The starting design is a nanobody that rests its CDR2 and CDR3 loops against a DUF1214 domain-containing protein from Hyphomicrobiales.

Target sequence: MPVSFARLNTYQLRFAPNQLPPVKGFWSLTMYDKDMFFVANPINRYSMSLRTNPVREPDGSLIIYVQNESPGPGKEANWLPAPKERFDLMMRLYWPDENTPSILDGSWIIPAITKVD

Starting binder sequence: QVQLQESGGGLVQAGGSLRLSCAASGRTFSLMQVGWFRQAPGKEREFVATVILINGSRVYADFVKGRFTLSRDNAKNMVYLQMNSLKPEDTAVYYCGATPEILLGGFPGFWSYWGQGTQVTVSS

All structures and binding effects here are computed and would need experiments to confirm them. Numbering runs sequentially along each chain, not by an antibody scheme.

In CDR3, binder I102 and L104 form backbone hydrogen bonds with target strand residues M91 and L89. In CDR2, binder I52 lies against target I110, and binder I54 against target I103 and L104.

## Variant 1

Binder E101 rests on target M90, and the backbone of binder G105 hydrogen-bonds to target D88, while binder G106 and G109 only graze the surface. What do E101V, G105Q, G106L and G109W do together?

Predicted affinity is lower, and no reliable pose emerges. Replacing three glycines may cost the loop room or flexibility.

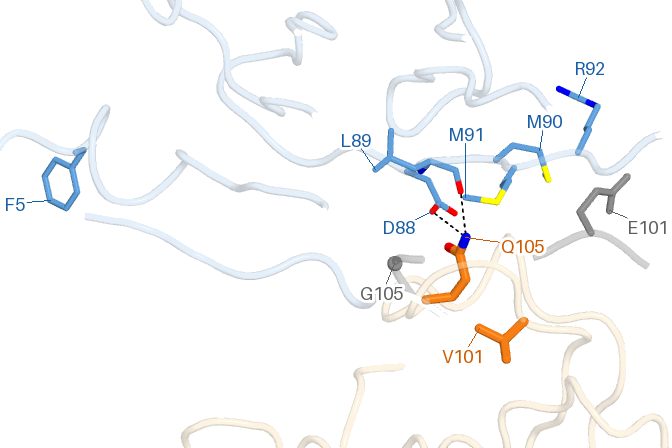
G105Q and E101V near target D88, M90 and R92, with old side chains gray, new ones orange and target residues blue. These views use one predicted model apiece and draw its polar contacts as dashes; some don't hold up in repeat predictions, and the text doesn't count them.

## Variant 2

Binder I102 sits among target M91, L93, W108 and I110, and binder G109 brushes target M36. How do I102F and G109V fare?

The pair is predicted to be harmful. The binder's placement is uncertain, but a rigid ring may fit poorly where isoleucine sat.

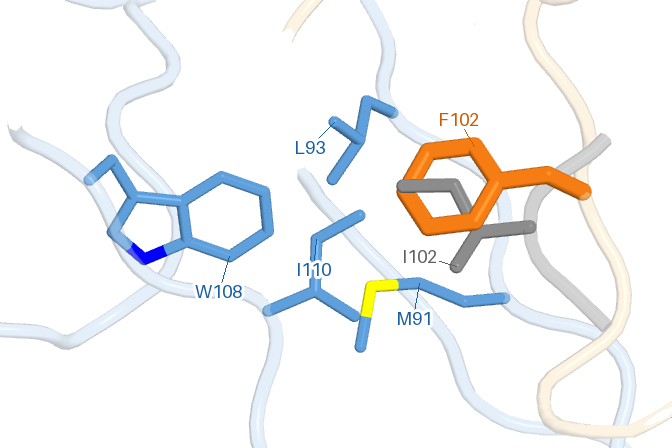
I102F beside target M91, L93, W108 and I110.

## Variant 3

Binder N55 touches target G106 and hydrogen-bonds to the backbone of target W108, while binder R58 has no stable contact. What follows from N55F and R58T?

Computed binding goes up sharply, making this the best design so far. F55 nestles among target P22, L93, I103, L104 and W108, and forms a backbone hydrogen bond with target G106. Binder S57 now bonds to the backbone of target W108.

Burying a ring in this hydrophobic patch probably explains the gain. T58 makes no lasting contact, though neither change is tested alone.

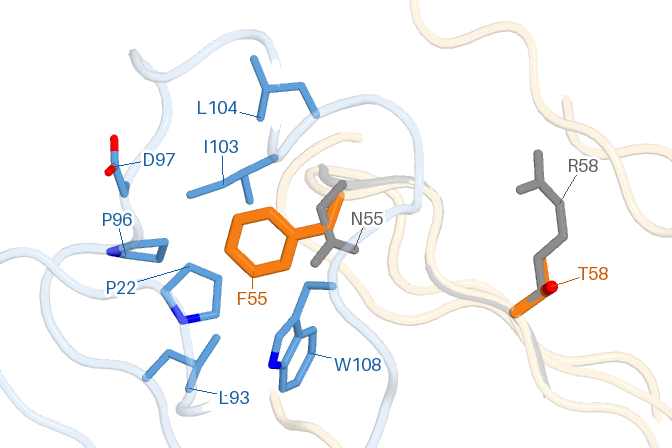
N55F and R58T, with the old binder laid onto the new pose and target P22, L93, L104 and W108 drawn.

## Variant 4

Besides its hydrogen bond, binder S57 touches target W108 and I110, and binder G56 skims target G106. Is there room for G56Q and S57V?

This variant is predicted to bind far worse and has no dependable pose. Valine lacks serine's hydroxyl, and glutamine may strain the turn beside binder F55.

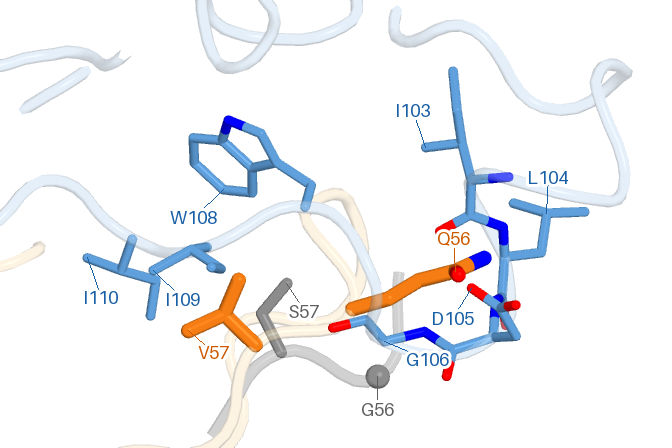
S57V and G56Q laid onto the earlier pose, near target G106, W108 and I110.

## Variant 5

Binder E101 contacts target M90 and R92, and binder F107 contacts target K34 and D88. Binder F110 covers target Y32, M36, D88 and M90, with binder G109 just reaching M36. What happens with E101M, F107W, G109Y and F110V?

Predicted affinity is much lower. The pose shifts, and M101 meets target M91 and L93, but W107 and Y109 find no steady partner and V110 keeps only target M36. Binder F55 also loses its backbone bond. Moving aromatic bulk around CDR3 seems to unseat both loops.

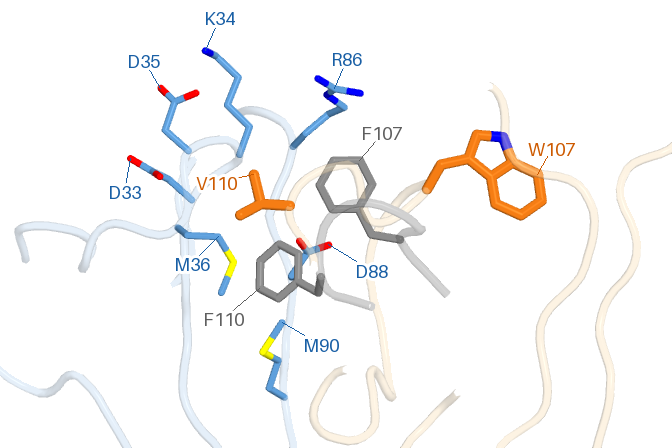
F110V and F107W near target K34, M36, D88 and M90.

## Variant 6

Binder V59 lies against target M1, P2 and I110, and binder F107 against target K34 and D88. Binder L31 and G109 hardly reach the target. Where do L31V, V59L, F107L and G109I lead?

Computed binding goes down. In a shifted pose, V31 reaches target L93, W95 and I103, while L59 and L107 lose their hold and I109 only brushes target M36. The new contacts apparently fail to repay those lost.

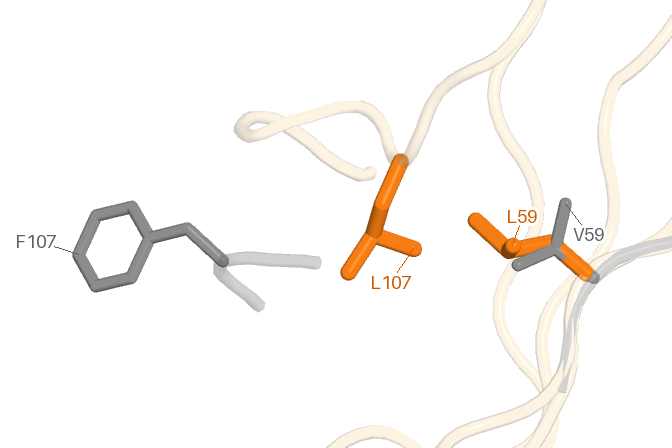
V59L and F107L, with the old binder laid onto the new pose and no target residue close enough to draw.

## Variant 7

The backbones of binder G105 and F107 bond to target D88, and G105 also bonds to target V3 and S4. Binder S57 holds target W108, and binder G109 grazes target M36. What comes of S57T, G105D, F107L and G109K?

The set is predicted to be very harmful, leaving no trustworthy pose. One possible cause is repulsion between the new aspartate and target D88.

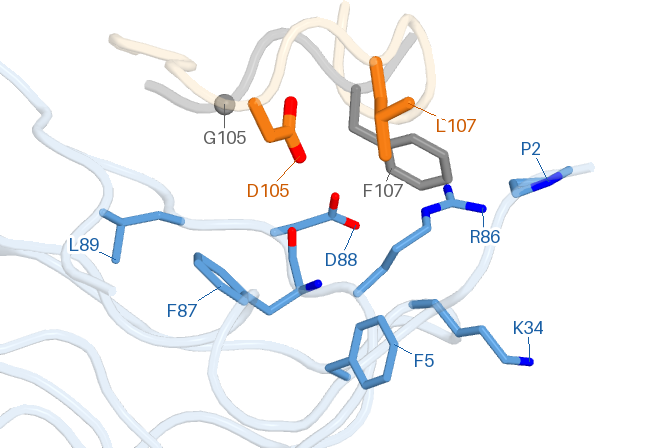
G105D and F107L near target K34, R86 and D88.

## Variant 8

Binder F55 fills the hydrophobic patch, binder E101 touches target M90 and R92, and binder G106 bonds to target D88. Binder T99 has no regular partner. How does the design respond to F55D, T99I, E101P and G106S?

It is predicted to bind much worse, and its position is unresolved. Burying aspartate among nonpolar groups is probably costly, and proline may distort CDR3.

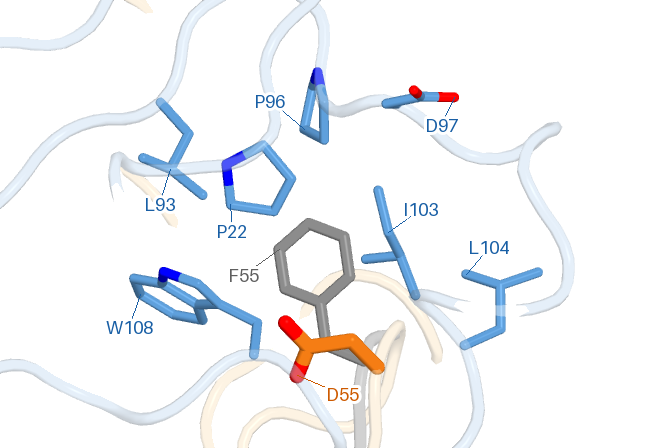
F55D laid onto the earlier pose, among target P22, L93, L104 and W108.

## Variant 9

Binder F55, S57 and I102 all touch target W108, while binder G105 bonds to target V3, S4 and D88. What is the effect of F55I, S57G, I102V and G105N?

Computed binding goes down steeply. No clear pose shows why, but shrinking three side chains around target W108 may leave it poorly covered.

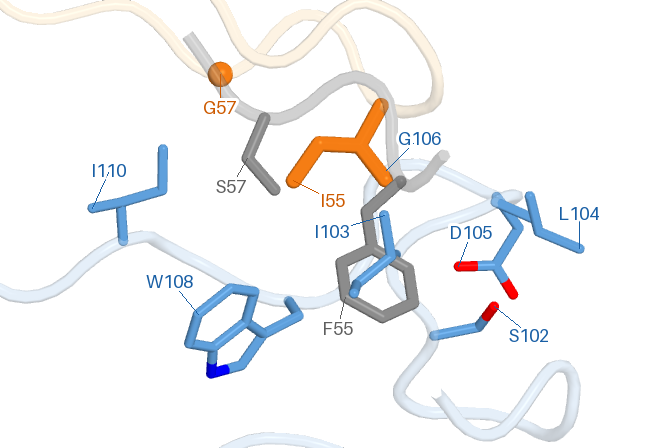
F55I and S57G near target I103, L104, W108 and I110.

## Variant 10

Binder F55 and S57 flank target W108, binder V59 meets target M1, P2 and I110, and binder F107 meets target K34 and D88. What about F55L, S57D, V59M and F107Y?

Predicted affinity is far lower, with no settled pose. Leucine may fill the patch less fully than a ring, and aspartate would put a charge beside nonpolar side chains.

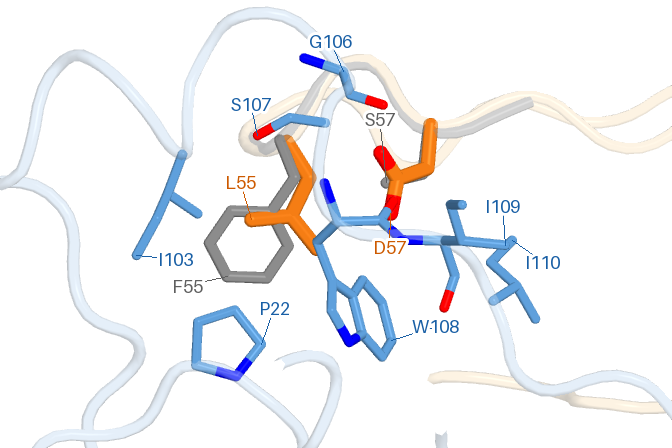
F55L and S57D laid onto the earlier pose, near target P22, W108 and I110.

## Variant 11

Binder G105, G106 and F107 all offer backbone hydrogen bonds to target D88, while binder T99 has no stable contact. How do T99S, G105R, G106S and F107M turn out?

They are predicted to be helpful, and all four join the best design so far. The backbone bonds to target D88 persist. R105 lies along target Y11, F87, D88 and I113, M107 rests on target R86 and D88, and S99 stays unengaged.

Binder L104 adds another backbone bond to target D88, and binder M32 reaches target L93. A closer wrap around the aspartate, perhaps aided by arginine's positive charge, is a plausible reason.

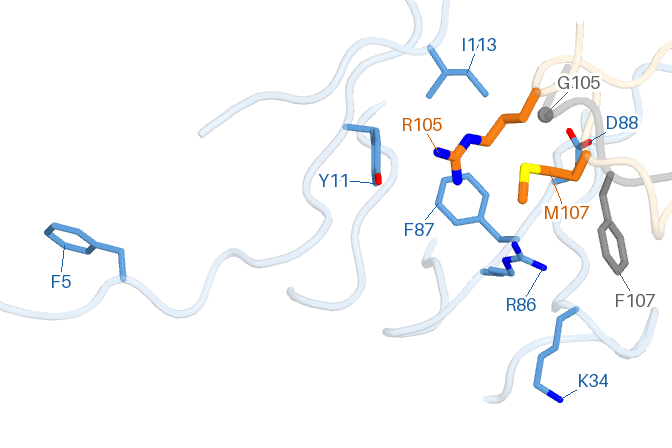
G105R and F107M near target Y11, R86, F87, D88 and I113.

## Variant 12

Binder M32 and F55 share target L93, binder E101 forms a salt bridge with target R92, and binder R105 contacts target Y11, F87, D88 and I113. What do M32L, F55N, E101P and R105G bring?

The variant is predicted to bind far worse and cannot be placed reliably. Removing the ring, the salt bridge and the arginine probably weakens several parts of the interface at once.

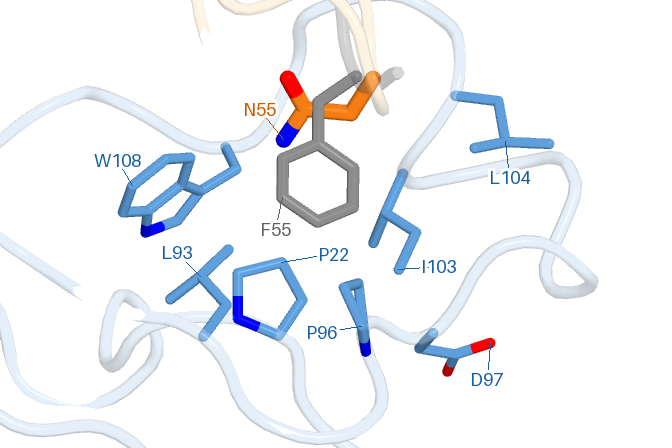
F55N laid onto the earlier pose, among target P22, L93, L104 and W108.

## Variant 13

Binder M32, F55 and R105 start from those same contacts, and binder M107 rests on target R86 and D88. What if the changes are M32N, F55N, R105G and M107S?

Computed binding goes down a long way. The pose shifts, with N55 bonding to the backbone of target W108, and G105 and S107 to target D88. N32 has no steady contact, and binder S57 and V59 leave target I110. Hydrogen bonds seem a poor substitute for the lost nonpolar packing.

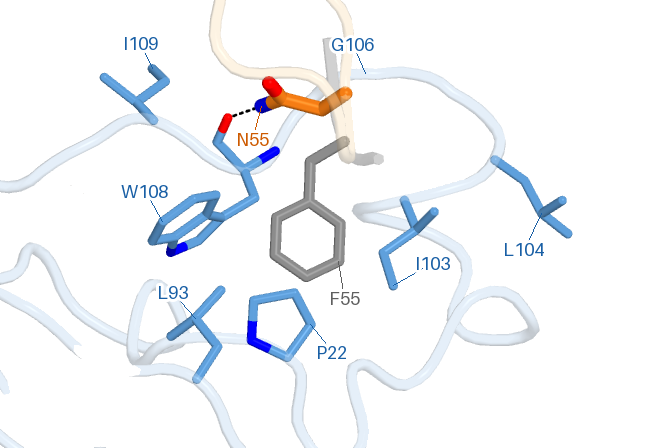
F55N near target P22, L93, G106 and W108.

## Variant 14

Binder M32 touches target L93, binder V59 touches target I110, and binder R105 spans target Y11, F87, D88 and I113. Binder G109 has no lasting contact. How do M32Y, V59L, R105N and G109S fare?

Predicted affinity is higher, so this becomes the best design so far. N105 hydrogen-bonds to the backbone of target F87 while keeping target D88 and I113. L59 stays on target I110, binder Y32 has no steady partner, and S109 skims target K34 and M36.

Binder I52 also gains target W108, and binder M107 gains target K34 and F87. These contacts and the new bond may share the credit. L59 and N105 each appeared in an earlier losing set, so a group's result need not apply to each member.

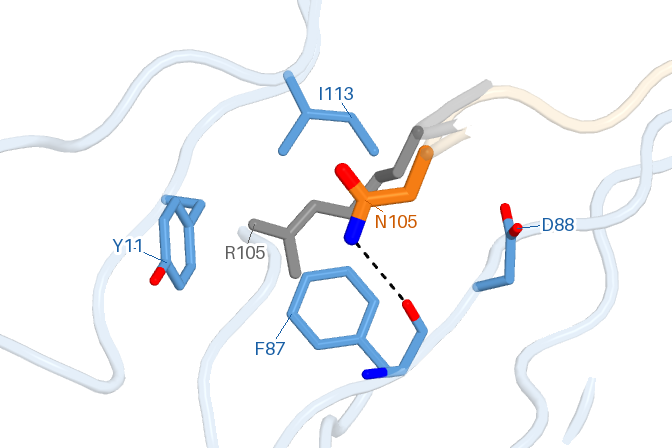
R105N beside target Y11, F87, D88 and I113.

## Variant 15

Binder I54 leans on target E98, binder F55 occupies the hydrophobic patch, and binder N105 and S106 bond to target D88. What results from I54P, F55L, N105D and S106P?

The combination is predicted to be very harmful, and no convincing pose is found. Proline has no backbone NH to donate to target D88, the new aspartate may repel that residue, and losing the ring probably adds to the cost.

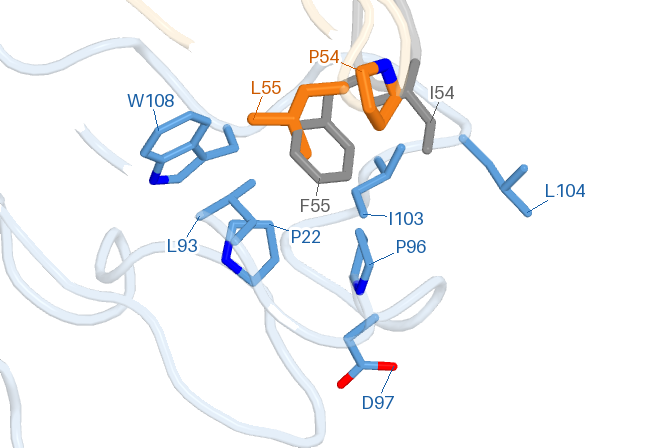
F55L and I54P near target P22, L93, P96 and W108.

## Variant 16

Binder I54 touches target E98, binder L59 target I110, and binder I102 target M91 and L93. Binder N105 bonds to target F87 and D88. What do I54L, L59V, I102L and N105G do?

Predicted affinity is much lower. L102 keeps target M91 but trades target L93 for W108, and G105 retains only its backbone bond to target D88. Binder S57 no longer lies against target W108 and I110. These losses may outweigh the reach of L54 to target P96 and of V59 to target M1 and P2, though the contacts do not fully explain so large a drop.

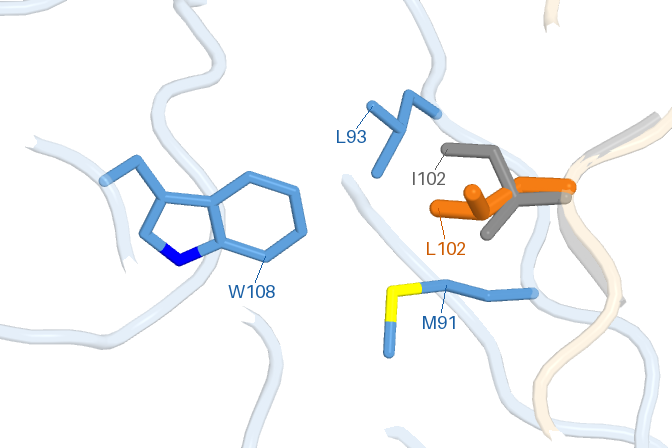
I102L beside target M91, L93 and W108.

## What this target wants

The best design overall is variant 14, which is predicted to bind far better than the start. It carries M32Y, N55F, R58T, V59L, T99S, G105N, G106S, F107M and G109S.

Final binder sequence: QVQLQESGGGLVQAGGSLRLSCAASGRTFSLYQVGWFRQAPGKEREFVATVILIFGSTLYADFVKGRFTLSRDNAKNMVYLQMNSLKPEDTAVYYCGASPEILLNSMPSFWSYWGQGTQVTVSS

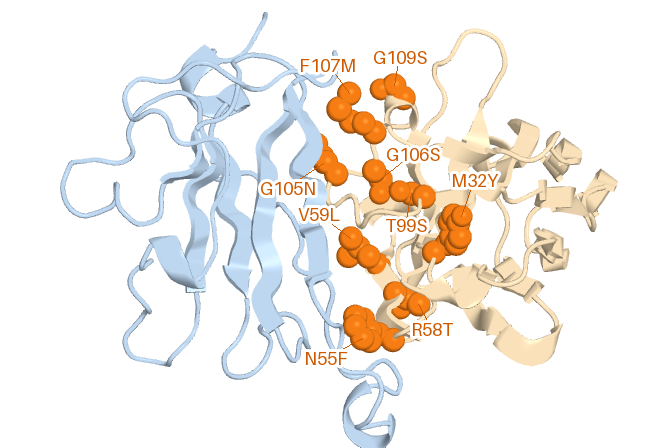
The final complex, with the target pale blue, the binder pale orange and side chains that differ from the start as orange spheres.

In CDR2, the predictions favor phenylalanine at binder position 55, set among target P22, L93, P96, L104 and W108. They also favor serine at 57 to bond with the backbone of target W108, with aliphatic side chains at 52 and 59 covering target I110.

In CDR3, they favor keeping binder I102 and L104 paired with the target strand, and binder F110 over target Y32 and M36. The backbone of binder residues 104 to 107 wraps target D88, with asparagine or arginine at 105 and methionine at 107 adding side-chain contacts.

Because changes always come in groups, each preference is an inference. The predictions disfavor sets that remove the ring at binder position 55, replace S57 or I102, put aspartate at 55, 57 or 105, or introduce proline into either loop.